Antibody Fv design against a ribbon-helix-helix domain-containing protein

The starting design is an Fv with heavy (HC) and light (LC) chains: VH: QVQLVQSGAEVKKPGSSVKVSCKASGYTFSVAIDSWVRQAPGQGLEYLGYIIASRGRINYNEKFKGRVTITADKSTSTAYMELSSLRSEDTAVYYCARLMYDVESDIFESVWGQGTMVTVSS VL: DVVMTQSPLSLPVTLGQPASISCRSSQSVLGRFGNTSINWFQQRPGQSPRRLIYKISERASGVPDRFSGSGSGTDFTLKISRVEAEDVGVYYCMQLDDGRMTFGQGTKLEIK

Its target is a ribbon-helix-helix domain-containing protein: MSPVEKRSVTIRGHRTSYSLEKPFYDDLVAIAATRELTLAALVAEVDETRPRDTNLSSALRLHVLEWAKRGESI

Backbone model:
Amino acid sequence: MSPVEKRSVTIRGHRTSYSLEKPFYDDLVAIAATRELTLAALVAEVDETRPRDTNLSSALRLHVLEWAKRGESI
Amino acid sequence: QVQLVQSGAEVKKPGSSVKVSCKASGYTFSVAIDSWVRQAPGQGLEYLGYIIASRGRINYNEKFKGRVTITADKSTSTAYMELSSLRSEDTAVYYCARLMYDVESDIFESVWGQGTMVTVSS
Amino acid sequence: DVVMTQSPLSLPVTLGQPASISCRSSQSVLGRFGNTSINWFQQRPGQSPRRLIYKISERASGVPDRFSGSGSGTDFTLKISRVEAEDVGVYYCMQLDDGRMTFGQGTKLEIK
């Protein structure tokens, strides 16, 4: 069971934070690598497009989930 | 630094399969993507596919879908590419390459294996 | 499908002179935040490819500053300010799209 870990990021001059379990964080890093985005840029992209009633950590987990569902396995 | 060491050259008959291994060694800070690229003699680079071992996420070049299988073994840090139903046109050097993103330094690195010559001849 | 088209395919250059290689994508590669996934690779004779440039203009570790990348939209350029003998080889542009690689045809750089 992976603990939730808090991380900070600066988006357009503002410090903000998000909390993710390591498997989600690792997937987020993989997404950034496949798109050659900085992790900050990817988080900013998700933050900008998320529904207003969805907090950033939840939006990031959902982003990872949607990415994972697009992937081919077997 | 990370090194990718591939399995040795192979000579195969048409209709058979080949499986090339790619073992990573050394230090890495971030999630890696193991990619496969080939190069026929005197020709350019051609993408085959990738795997992200941490998730098992795979992408294949549509041209090779159905003939290529990419796998990884996290416990040995080894990726594999298998190409089936070989034809003479599949004669090429097969490379593995690893994209590495270091979140601490925000640097994107790529490392290429030494290449594996696969010769398909009747 | 994205197609990456390089020109020229053969580039004879005099030592010490500049060289320029163009790469055109069939679709725009600019990201939402100005982030784009154009890479340049060098393959010296008998060697594996080596990355020179990523994200259009960022030099990879250990790449001399005589190499520079530029471009936007669909048009990208690799420049070598002063060609040296060790620069002989084939140069490839590559779009990285969600981990997928699309290579140009290659440009063979030769010393006159």

Every structure and binding effect here is computed, not measured. Numbering runs sequentially along each chain, and residues without HC or LC belong to the target.

HC V31 and HC I33 lie along the helix carrying D26 to T34. HC R55 forms a salt bridge with D27, and HC R57 rests on W67. HC Y101, HC D106 and HC F108 cover the E36–T38 loop and its flanks. LC N39 and LC R51 hold E36, while LC G99 makes a backbone hydrogen bond with T34. Each mutant is built on, and compared with, the best design so far, called the template.

1. With HC D106→H (CDR-H3) and LC G99→Q (CDR-L3), the predicted interaction loses strength against the template. The histidine only grazes T38, where aspartate packed. The glutamine gives up the backbone bond to T34, and the LC R51–E36 salt bridge also goes. Glycine may allow a backbone shape that suits T34, but neither change is isolated.

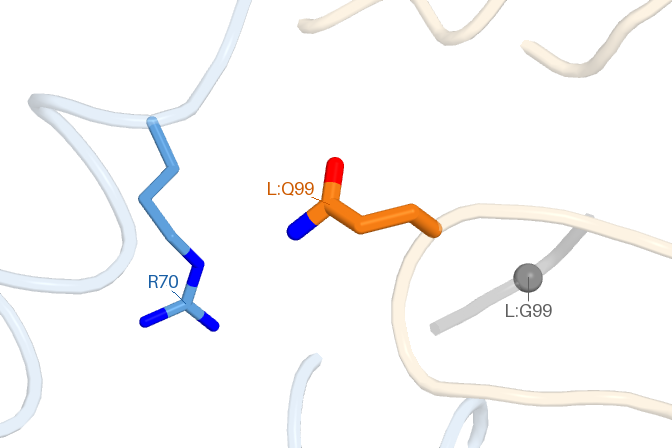
LC G99→Q near R70, with the old binder overlaid on the new pose (old side chain gray, new orange, target blue). Here and below, any dashes link polar atoms that lie close in one sampled model; the text counts only contacts that most of the models share.

2. HC R55→D and HC R57→L (CDR-H2), LC G99→P | predicted affinity: sharply down. No reliable pose emerges. Plausibly, aspartate repels the former salt-bridge partner D27, while proline distorts the backbone that meets T34.

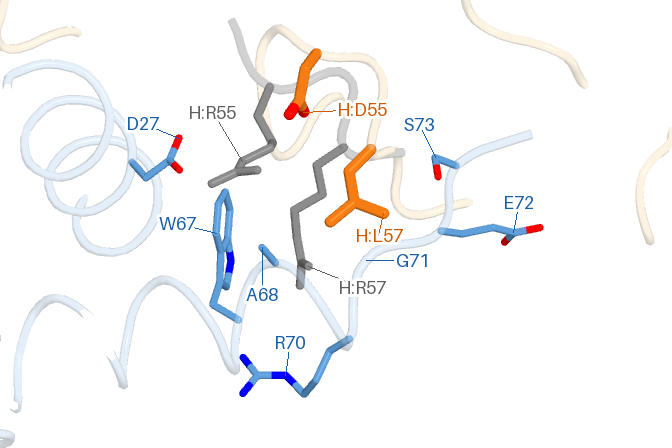
HC R55→D and HC R57→L, overlaid on the template's pose near D27, W67 and R70.

3. In the mutant with HC D106→Y and LC S37→W (CDR-L1), predicted recognition of the target is far poorer than in the template. Its placement is uncertain. The small serine hydrogen-bonds to the R35 backbone, and tryptophan may not fit there.

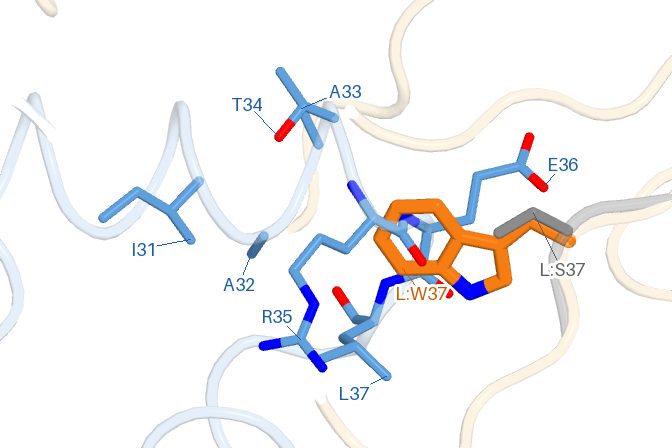
LC S37→W, overlaid on the template's pose near T34, R35 and E36.

4. Owing to HC S30→T (CDR-H1), LC I38→V (CDR-L1) and LC L96→M (CDR-L3), the modelled complex strengthens. Threonine only brushes the target, valine makes no lasting contact, and methionine lies against E36 as leucine did. New packing appears on T34, E36 and L37, yet two polar links to E36 disappear, so the contacts do not clearly explain the gain. This mutant becomes the template.

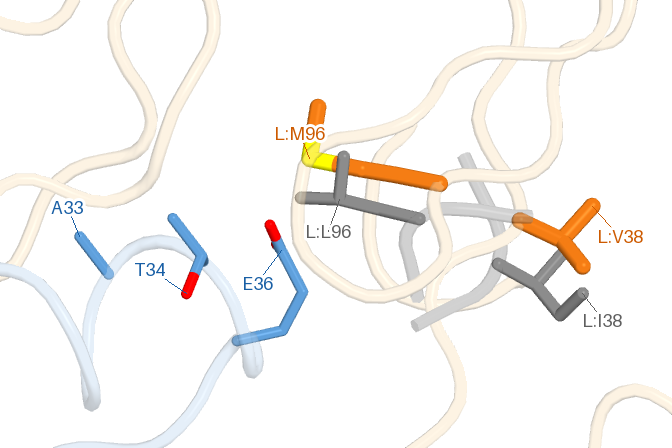
LC L96→M and LC I38→V, with A33, T34 and E36.

5. LC N35→H (CDR-L1) and LC D98→N (CDR-L3) give a binder predicted to be on par with the template. Histidine loses the contacts with L37 and the R35 backbone, and LC N98 drops the hydrogen bond to T34. A new HC K65–E72 salt bridge may compensate. The template stays.

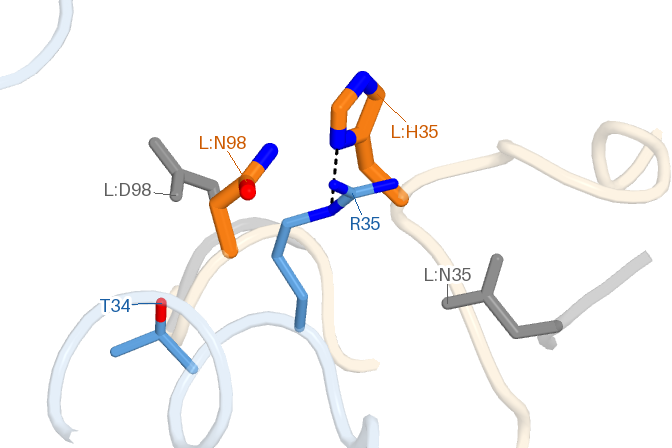
LC N35→H and LC D98→N near T34 and R35, with the old binder overlaid on the new pose.

6. With HC Y101→H (CDR-H3) and LC D98→H, the computed interaction keeps the template's strength. HC H101 retains T38 but not L37, and LC H98 trades the T34 hydrogen bond for packing against R35. A smaller ring seems tolerable beside T38. Neither change is kept.

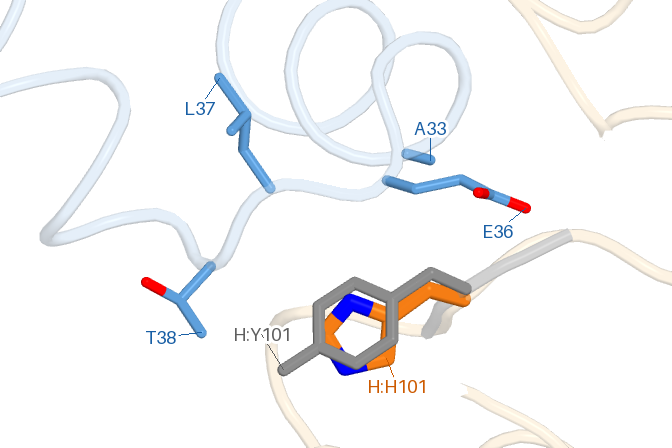
HC Y101→H beside L37 and T38.

7. HC R57→V, HC Y101→Q, LC D98→V | predicted affinity: sharply down. The new contacts cannot be assigned reliably. The old side chains touch W67, L37/T38 and T34 respectively, so disturbing all three patches together may be too much.

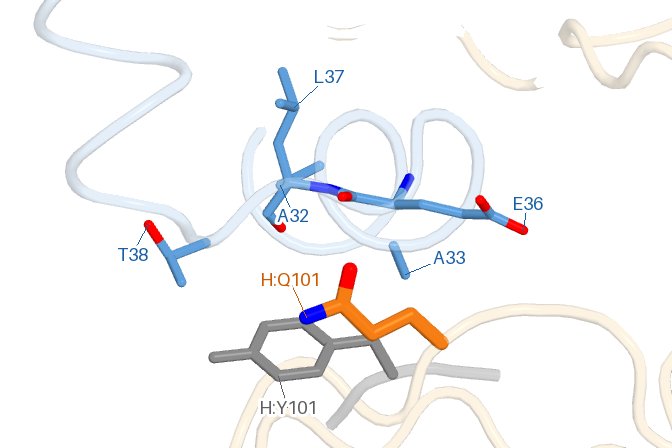
HC Y101→Q, with A33, L37 and T38.

8. In the mutant with HC V31→F (CDR-H1), HC R55→H and LC D98→K, predicted recognition is far poorer. Phenylalanine keeps V29 but loses D26 and A30. Histidine replaces the D27 salt bridge with a hydrogen bond, and lysine loses T34 while bringing positive charge near R70. A worse charge match probably contributes.

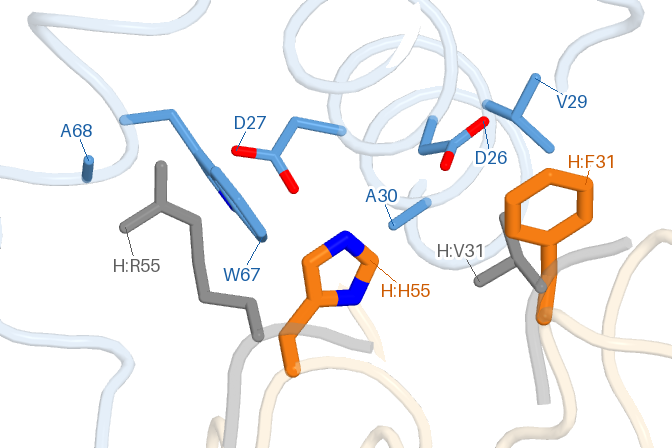
HC R55→H and HC V31→F, with D26, D27, V29 and W67.

9. Owing to HC F108→K (CDR-H3) and LC F33→R (CDR-L1), the modelled complex weakens greatly and has no dependable pose. The rings lie against E36 and E45 in the template. Positive charges look attractive beside glutamates, but these sites may need a flat packing surface more.

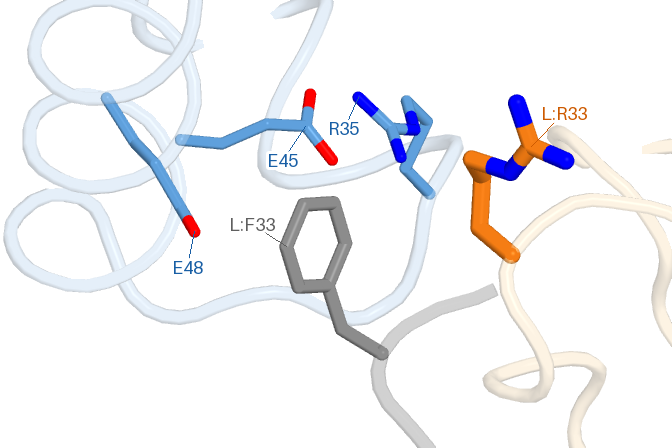
LC F33→R, overlaid on the template's pose near R35, E45 and E48.

10. HC R57→L, HC Y101→D and HC F108→I give a binder predicted to be far poorer than the template. The pose is unresolved. Likely liabilities are the loss of both rings covering the E36–T38 loop and an added acid near E36.

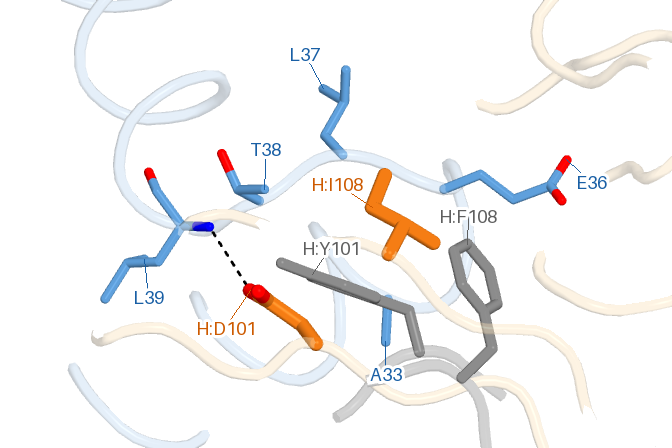
HC Y101→D and HC F108→I, with E36, L37 and T38.

11. With HC R57→F, LC N35→S and the reversion LC M96→L, the predicted interaction gains strength over the template. Phenylalanine forfeits a hydrogen bond to the W67 backbone but packs against W67 and G71 without placing a positive charge by R70, which plausibly helps. Neighbouring HC I58 gains a backbone bond to E72. Serine loosens contact with R35 and L37, and leucine still meets E36. No single change can claim the gain, and all three enter the template.

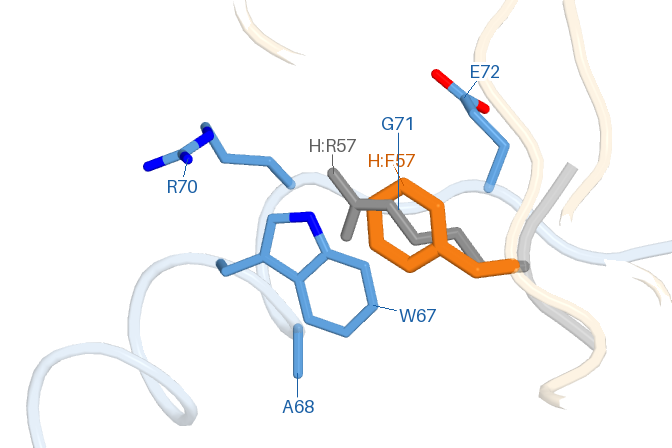
HC R57→F, with W67, R70, G71 and E72.

12. HC G56→S (CDR-H2), HC Y101→G, HC D106→N | predicted affinity: down. Serine only skims the target's tail, and asparagine keeps T38. The likeliest cause is removal of the tyrosine, which covers V29, A32, A33 and T38 and hydrogen-bonds to the L39 backbone. Glycine replaces none of this.

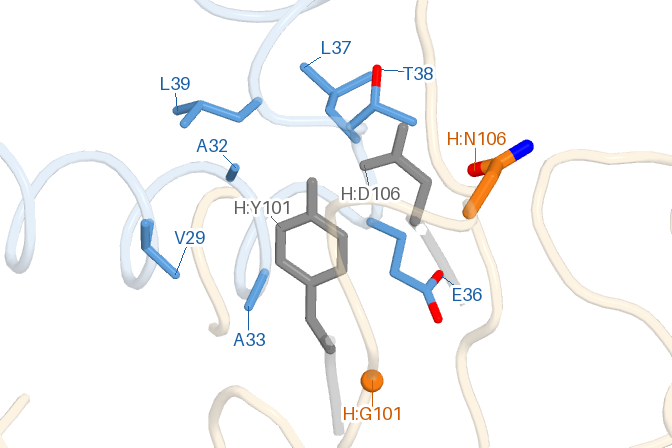
HC Y101→G and HC D106→N, with V29, A33, T38 and L39.

13. In the mutant with HC L99→N and HC S105→T (both CDR-H3), predicted recognition improves. Neither new residue holds a steady contact, and leucine's packing on E36 is gone. The effect may be indirect: HC R55 shifts its packing from D27 to D26, adding a salt bridge there and a hydrogen bond to the P23 backbone. Both changes join the template.

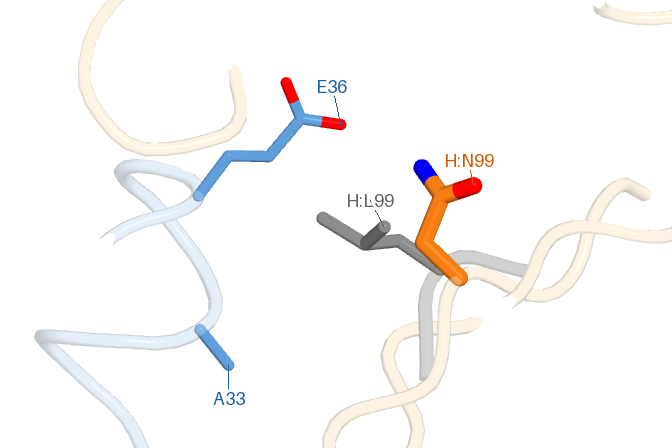
HC L99→N, with A33 and E36.

14. Owing to HC Y50→K (CDR-H2), HC G56→E and LC S35→M, the modelled complex weakens greatly. Lysine and methionine remain as peripheral as the residues they replace. Glutamate loses glycine's backbone bond to I74, and HC F57 comes off D27 and A30, suggesting that CDR-H2 is displaced.

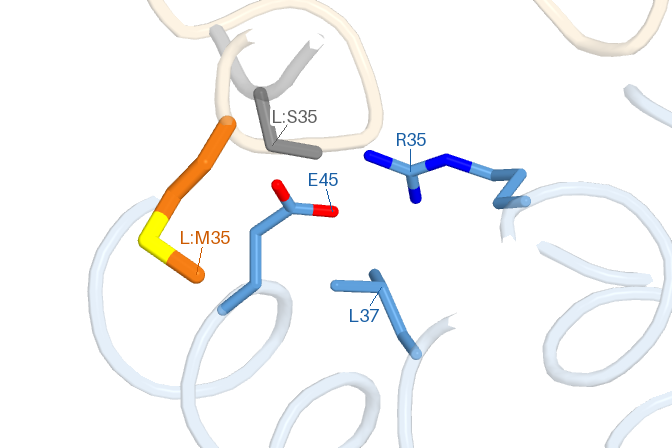
LC S35→M, with R35, L37 and E45.

15. HC F57→Y, LC F33→N and LC D98→G give a binder predicted to match the template. Tyrosine keeps W67 and adds a hydrogen bond to D27. This may offset the light chain's lost packing on E45 and lost salt bridges to R35 and R70. The template is unchanged.

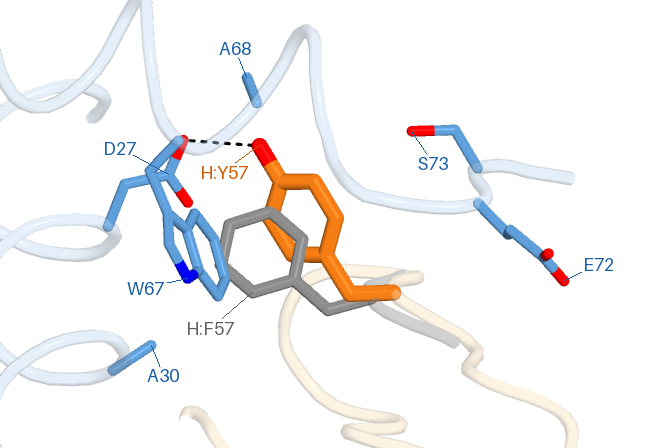
HC F57→Y, with D27, A30, W67 and A68.

16. With LC S37→D and the framework change LC Y54→R, the computed interaction holds the template's strength. Aspartate puts a like charge beside E36, where serine made a hydrogen bond. Arginine swaps tyrosine's packing for a bond to the E36 backbone and may balance that charge. Neither change is kept.

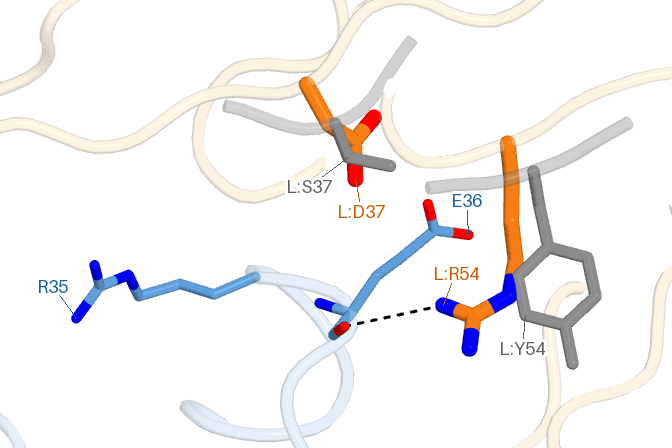
LC S37→D and LC Y54→R, with R35 and E36.

The best design is mutant 13, predicted to bind far better than the start: VH: QVQLVQSGAEVKKPGSSVKVSCKASGYTFTVAIDSWVRQAPGQGLEYLGYIIASRGFINYNEKFKGRVTITADKSTSTAYMELSSLRSEDTAVYYCARNMYDVETDIFESVWGQGTMVTVSS VL: DVVMTQSPLSLPVTLGQPASISCRSSQSVLGRFGSTSVNWFQQRPGQSPRRLIYKISERASGVPDRFSGSGSGTDFTLKISRVEAEDVGVYYCMQLDDGRMTFGQGTKLEIK

It carries HC S30→T, HC R57→F, HC L99→N, HC S105→T, LC N35→S and LC I38→V.

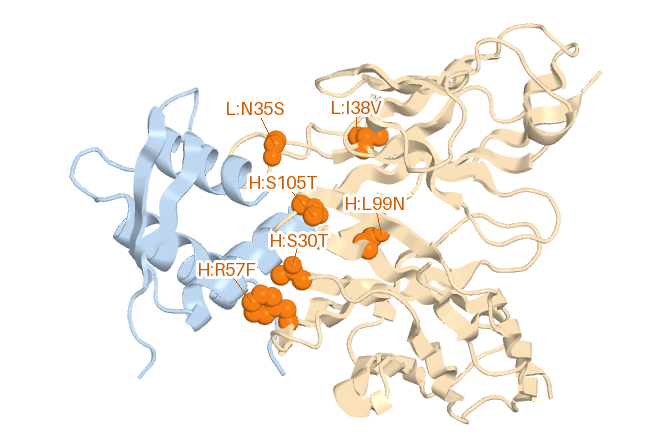
The final complex, with the target pale blue, the binder pale orange and side chains that differ from the start as orange spheres.

The predictions favor a positive side chain at HC 55 for D26 and D27, and an aromatic one at HC 57 against W67. They favor rings at HC 101 and HC 108 over the E36–T38 loop, and compact hydrophobic residues at HC 31 and HC 33 along the helix. Glycines at HC 56 and LC 99 make backbone bonds to I74 and T34, while LC S37, LC N39 and LC R51 give E36 polar partners. LC D98 pairs with R35 and R70, although mutants with asparagine, histidine or glycine there hold level.

Because every mutant combines changes, the warnings are inferences. The predictions disfavor positive charge near R70, acid facing D27, much greater bulk at HC 31 or LC 37, replacing either glycine, and stripping the rings from CDR-H3.